The binder covers a patch of a HicA family toxin, from a type II toxin-antitoxin system of candidate phyla bacteria, where an arginine-rich helix lies beside an exposed strand edge. Hydrophobic side chains sit between the two, and the strand runs on into a glycine-rich loop. All structures and changes in binding described here are predictions; nothing has been measured.

Target sequence: MPSHSDLPGDLSRRKLLRALSRIGFTISTVGGKGDHFKVTWPRTQKSVTVDGEMVRKDQLRYILKEIEMYSNGDVTWERIKREL

Starting minibinder: SEEEERQLELDIEELLRMAARVAERILRAHGLSARRKDYEVTYTRTRGRNYFRVTSKGDNFYMAYRRGRSIPLPQ

A model of the two together, with the target as the first chain:
């Protein structure tokens, strides 16, 4: 869980999805409009949804918490930040 | 440019939207629902290659995507 918020205020969804894909997440579209994205960690098959073209800081914190949990601590903000 | 091509190749949202357009055509050709809520388009990068999978009611279609183009390989 990212604790000492050095998180950006806003982060482009496109950049976040690219970073997660480089790390090894599976990316899929969900919903009827094709504008909702789901990122899945292959080993655990657990997923989090990324909505909105800009991911605000509070949304980012939530997404990062779930990603770190779902990857058993393997995918941290520091690792994701290096791929942005 | 090479940098622009890499950015386009790494734009997951555009790739998934393009793959969805191709998926719609394939689903209709197989008599399956082409409503966006009735299927899922998935992107995976494995061994340096981009792969797209379309899942509709348990059926799978396999596509390989390369350099901004879909390659429909329904084998």
């Amino acid at each position: 869980m990212p604790s000492h918020s050095d998180l950006p205020g806003d982060l482009s969804r496109r950049k976040l999805l690219r970073a997660l894909s480089r790390i090894g997440f599976t990316i899929s579209t969900v919903g009827g409009k094709g504008d909702h994205f789901k990122v899945t960690w292959p080993r655990t098959q657990k997923s989090v949804t990324v909505d909105g073209e800009m991911v605000r800081k509070d949304q980012l914190r939530y997404i990062l918490k779930e990603i770190e949990m779902y990857s058993n601590g393997d995918v941290t903000w520091e690792r994701i930040k290096r791929e942005l | 440019s090479e940098e622009e091509e890499r950015q386009l190749e790494l734009d997951i949202e555009e790739l998934l939207r393009m793959a969805a357009r191709v998926a719609e055509r394939i689903l209709r050709a197989h008599g399956l629902s082409a409503r966006r809520k009735d299927y899922e388009v998935t992107y995976t990068r494995t061994r340096g290659r981009n792969y797209f999978r379309v899942t509709s009611k348990g059926d799978n279609f396999y596509m390989a995507y390369r350099r901004g183009r879909s390659i429909p390989l329904p084998q």

In the starting model, the binder's first strand pairs with the target's edge strand, V41 with target T29 and Y43 with target I27. From its second helix, L16 rests against target I27, T29 and F37. Binder D11, E13 and E40 form salt bridges with target R14, R13 and K38, respectively. This is the initial working design, and each mutant is built on, and compared with, the working design of the moment.

R45Q, in the binder's first strand, ranks about level with the start and is not kept. The arginine only grazes target S21, and the glutamine grazes S21 and R22, so little contact is lost or gained.

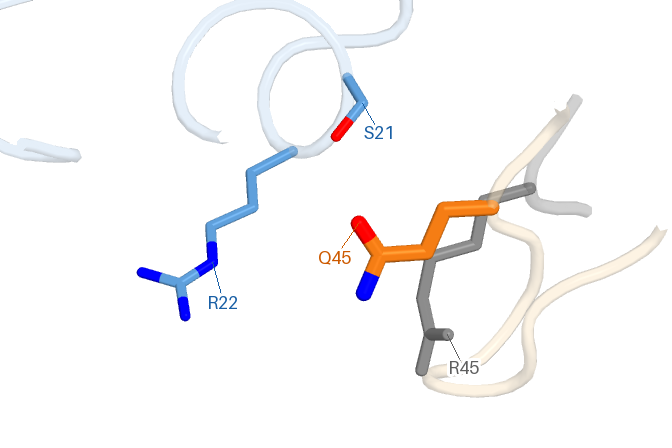
Binder R45Q beside target S21 and R22, with the old side chain in gray, the new one in orange and target residues in blue. Throughout, dashed lines are the polar contacts of just the one model drawn; a bond that most other predictions lack is treated as absent in the text.

V41L, in the same strand, ranks higher and becomes the working design. Valine and leucine both pair through the backbone with target T29. Elsewhere, binder Y43 settles against target S21, while binder E13 loses its contact with target L17 and its hydrogen bond to the R14 backbone. The longer side chain may seat the strand differently, but the contacts offer no clear explanation.

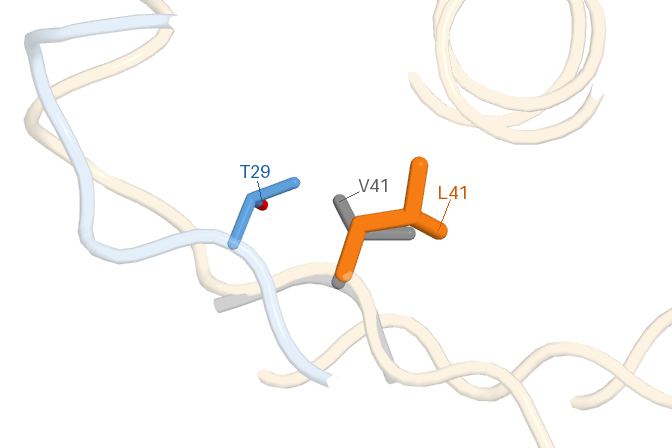
Binder V41L with target T29.

T42D leaves the ranking essentially unchanged, so threonine stays. Either side chain at this strand position hydrogen bonds to target S28. The aspartate also lies against target T26, and binder T44 gains a hydrogen bond to that residue, without evident benefit.

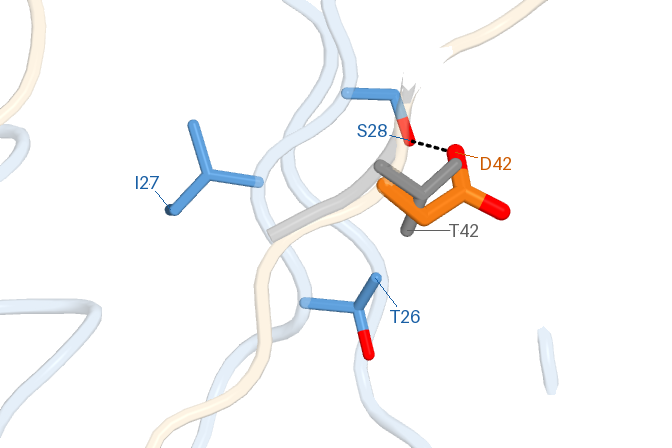
Binder T42D alongside target T26, I27 and S28.

E13W, in the second helix, ranks lower and is dropped. The glutamate leans on target R13 and F37 and forms a salt bridge with R13. Tryptophan still touches F37 and now meets target R14, but it has no charge to offer. Added bulk seems a poor substitute for an ion pair on so basic a helix.

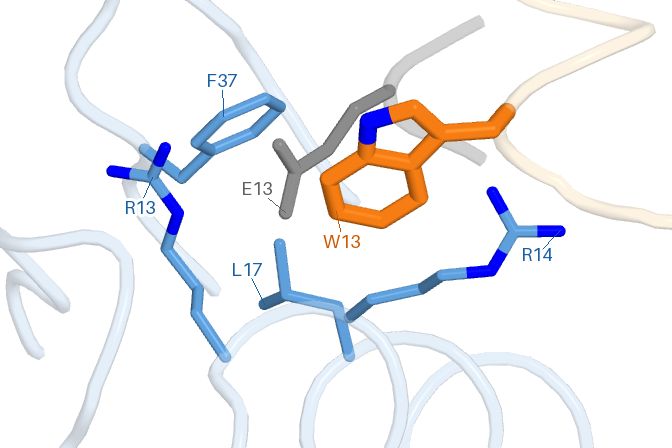
Binder E13W among target R13, R14, L17 and F37.

With L10Q, in the loop before the second helix, the rank hardly moves, and leucine is retained. Leucine only brushes target R18 and R22, and glutamine is just as loosely placed by R14 and R18, which suggests a peripheral position.

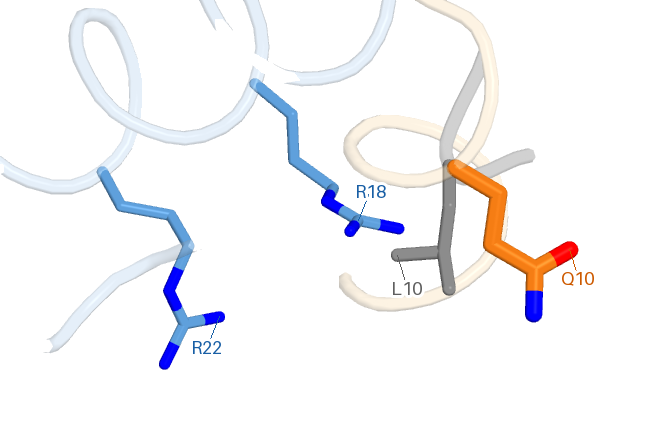
Binder L10Q near target R18 and R22.

L16F ranks about the same as the working design and is not adopted. In this model the leucine contacts target T29 and F37, and the ring extends that to I27 and S28. The wider coverage may be offset elsewhere, since binder E13 stops packing against target R13 and binder Y43 leaves target S21.

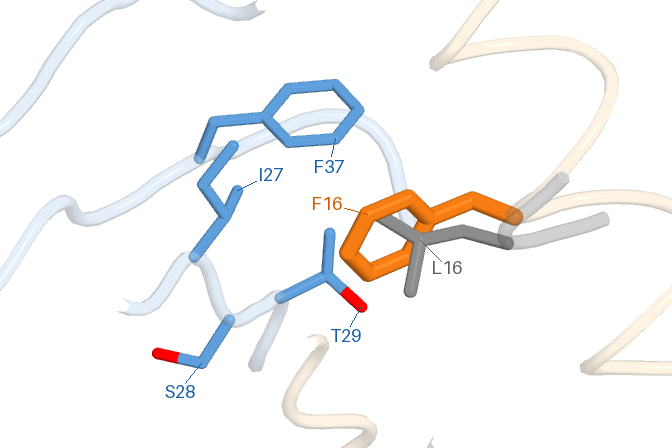
Binder L16F against target I27, S28, T29 and F37.

E9N, in the first helix, ranks better and joins V41L in the working design. The glutamate has no steady partner, and the asparagine only just reaches target R18. The clearer changes are nearby: binder D11 forms a salt bridge with target R14, and binder E13 regains target L17. The benefit may therefore be indirect, arising from how this stretch sits on the target helix.

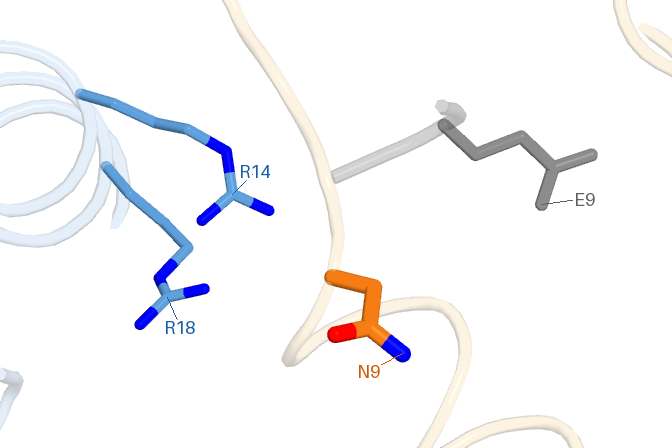
Binder E9N near target R14 and R18, with the old binder laid onto the new pose.

L41V, a return to the starting residue, ranks far lower, so leucine stays. The backbone pairing with target T29 survives, but the surroundings shift. The binder makes new contacts with G31, G32 and G34 in the target loop, while binder I12 loses target L17 and binder T44 loses its packing with target T26. Position 41 appears to influence the seating of the whole binder.

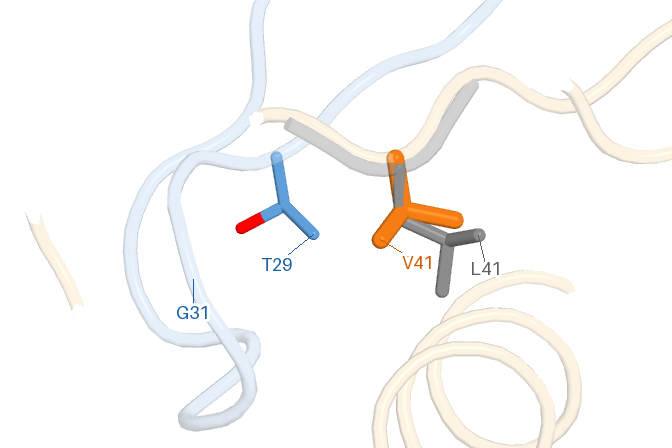
Binder L41V with target T29 and G31.

I12Y, in the second helix, ranks far worse and is discarded. Isoleucine sits against target L17 and I27, bridging the hydrophobic surface between helix and strand. The tyrosine mutant cannot be placed reliably, so its contacts are unknown. Most likely the large ring and its hydroxyl do not fit that space.

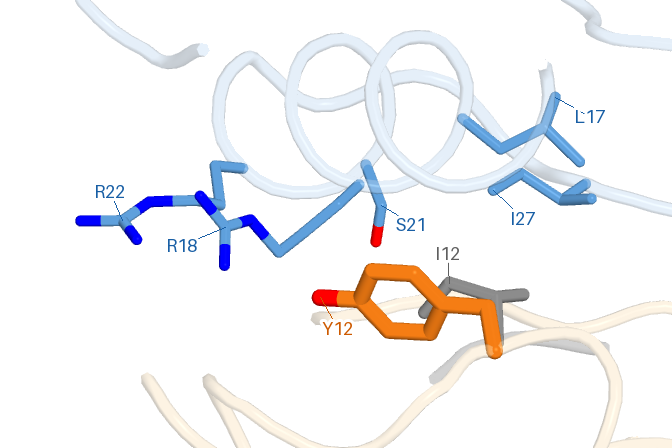
Binder I12Y with target L17, R18, S21, R22 and I27.

L16F, now made alongside E9N, ranks lower and is left out. The ring again adds target I27 and S28 to the leucine's contacts. This time the binder gives up both interactions that came with E9N, D11 with target R14 and E13 with target L17, as well as Y43 with target S21. That may be why a mutation tolerated in one background is costly in another.

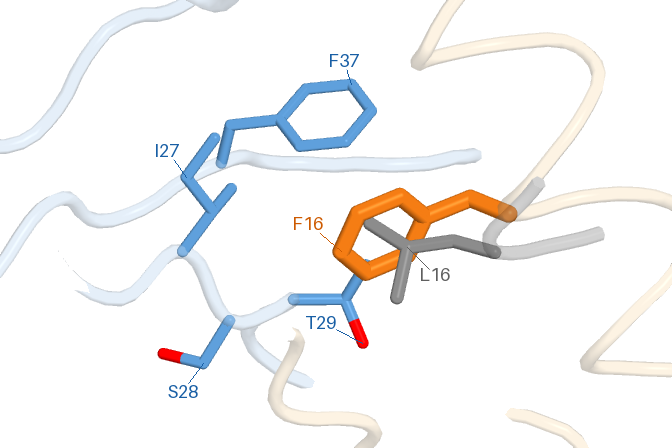
Binder L16F in the E9N background, with target I27, S28, T29 and F37.

L16M ranks on a par with the working design, which keeps its leucine. Methionine reaches the same target residues as phenylalanine, yet the only loss elsewhere is binder R36 against target G32. A flexible nonpolar chain is presumably easier to accommodate than a rigid ring.

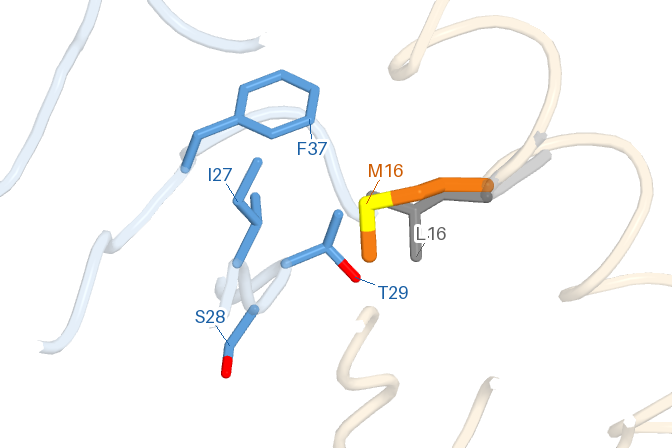
Binder L16M against target I27, S28, T29 and F37.

The strand mutant E40D ranks worse and is set aside. Glutamate lies along target S28, hydrogen bonds to it and forms a salt bridge with target K38. Aspartate loses all of this and instead bonds to the backbone of target G31. The charge is the same, so the likely problem is reach, since aspartate is a methylene shorter.

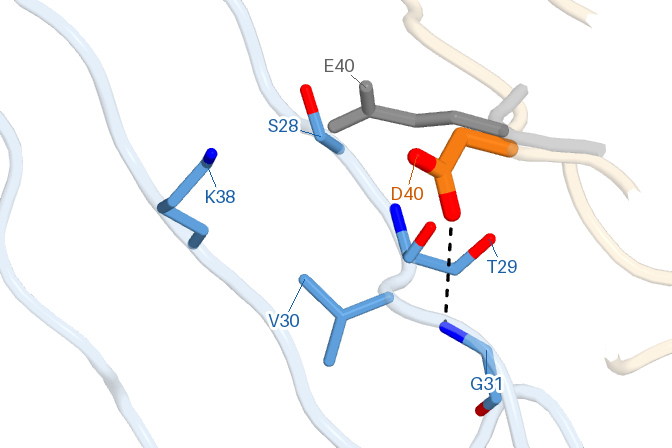
Binder E40D with target S28, T29, V30, G31 and K38.

L16Y ranks far lower and is not kept. Where leucine nestles against target T29 and F37, tyrosine yields no dependable model of the complex. It differs from the less damaging phenylalanine only by a hydroxyl, which points to the cost of forcing a polar group into a tight, largely nonpolar site.

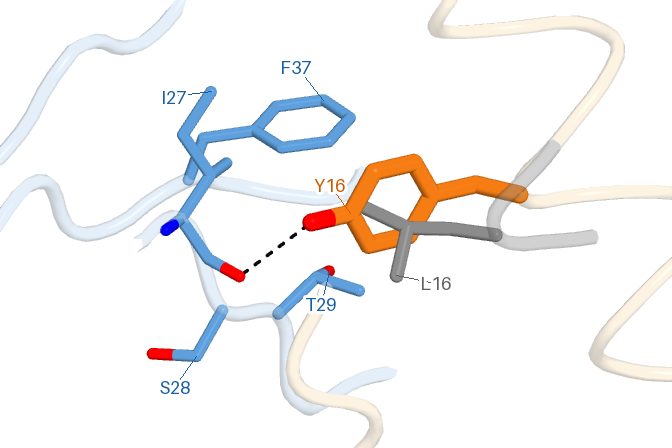
Binder L16Y with target I27, S28, T29 and F37.

Y43S makes no real difference to the rank, and the working design is unchanged. Serine gives up the ring's packing against target S21 and I27 but preserves the backbone hydrogen bonding to I27. Either the ring contributes little, or a new hydrogen bond from binder N9 to target R18 compensates.

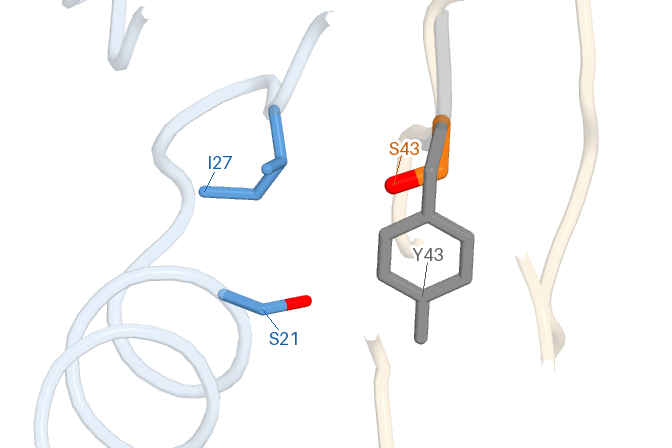
Binder Y43S beside target S21 and I27.

L16E ranks far worse, so leucine remains. No trustworthy pose emerges to compare with the leucine's contacts at target T29 and F37. Burying a carboxylate there would mean stripping away its water, a cost that the target's many positive charges probably cannot repay at this spot.

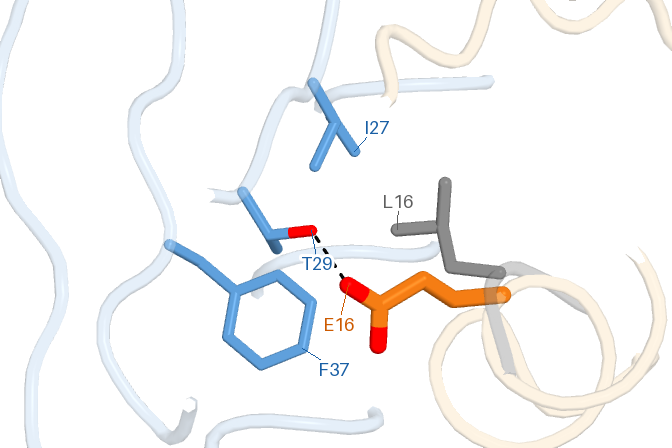
Binder L16E with target I27, T29 and F37.

The charge reversal R45E ranks about the same and is not carried forward. Arginine only skims target S21 and R22, whereas glutamate forms a salt bridge with target R18 and a hydrogen bond to S21. Binder Q7 and L10 also engage R18. These gains do not explain the flat result, although exposed polar pairs often add little because water competes for them.

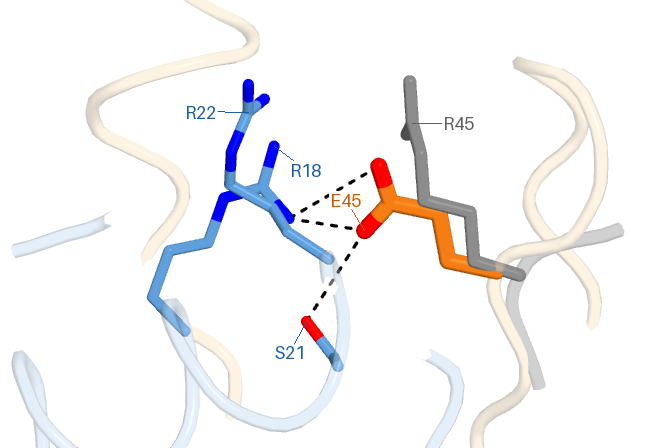
Binder R45E near target R18, S21 and R22.

L41D ranks far lower and is dropped. Leucine pairs with target T29 through its backbone, which aspartate could in principle do too, yet the mutant has no reliable placement on the target. Aspartate is charged and a poor strand former, so it may unsettle the strand that presents this backbone.

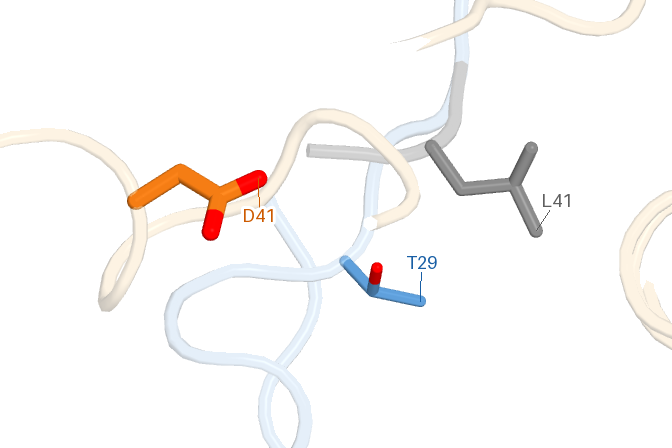
Binder L41D by target T29, with the mutant laid onto the earlier design's pose.

I12V ranks higher and is added to the working design. Valine keeps the isoleucine's contacts with target L17 and I27 despite having one carbon fewer, and binder R45 now rests against target S21. Taken with the tyrosine result, this suggests a snug site where a smaller hydrophobic residue lets neighbouring parts approach more closely.

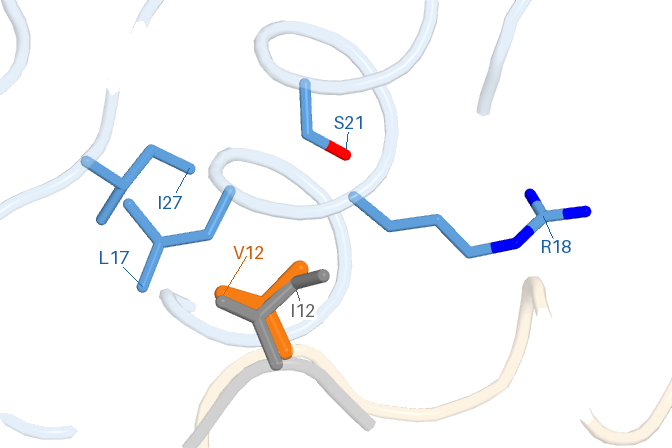
Binder I12V among target L17, R18, S21 and I27.

Y43L ranks better and is kept. Like serine, leucine retains the backbone pairing with target I27 and loses the ring's packing. Here, though, binder E5 gains a salt bridge and N9 a hydrogen bond to target R22, while binder R45 leaves R22 and hydrogen bonds to target S21. Binder R36 also leaves target G32. Since serine brings no improvement, removing the ring is not enough; a medium nonpolar residue may support the strand while letting the first helix reach the target.

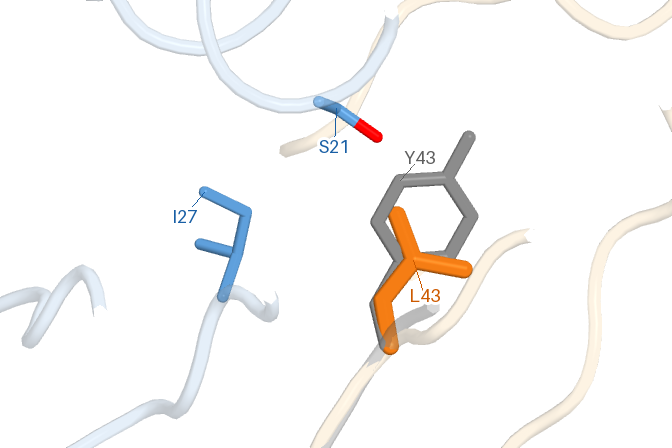
Binder Y43L beside target S21 and I27.

The best design overall carries E9N, I12V, V41L and Y43L. It ranks far higher than the start in predicted binding, and its interface is modelled with confidence.

Final sequence: SEEEERQLNLDVEELLRMAARVAERILRAHGLSARRKDYELTLTRTRGRNYFRVTSKGDNFYMAYRRGRSIPLPQ

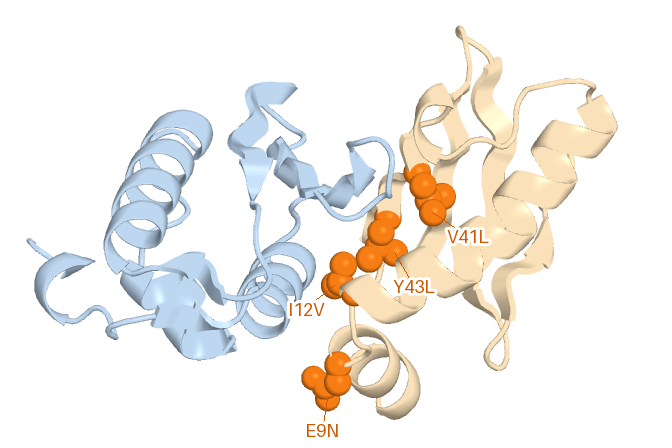
The whole final complex, with the target in pale blue, the binder in pale orange and the side chains that differ from the start as orange spheres.

The predictions favor a binder that pairs a strand with the target's edge, through the backbones of binder positions 41 and 43 opposite target T29 and I27. Leucine is the best residue tried at both, even though their direct contacts are through the backbone. Position 41 is the more demanding, with valine and aspartate both to be avoided, while 43 tolerates serine or tyrosine.

Beside that strand, the models prefer modestly sized aliphatic residues on the binder's second helix: valine at 12 against target L17 and I27, and leucine or methionine at 16 against target T29 and F37. Tyrosine at either position, or glutamate at 16, is strongly disfavored, and phenylalanine at 16 is neutral at best.

Around this core, they favor acidic side chains long enough to meet their partners, namely binder E13 for target R13 and binder E40 for target K38, with tryptophan at 13 and aspartate at 40 ranking lower. The final model also pairs binder D11 and E5 with target R14 and R22, though neither is tested by mutation. Extra negative charge is no general remedy: acids at binder 42 and 45 bring no predicted gain, and at 9 a neutral asparagine is preferred to glutamate.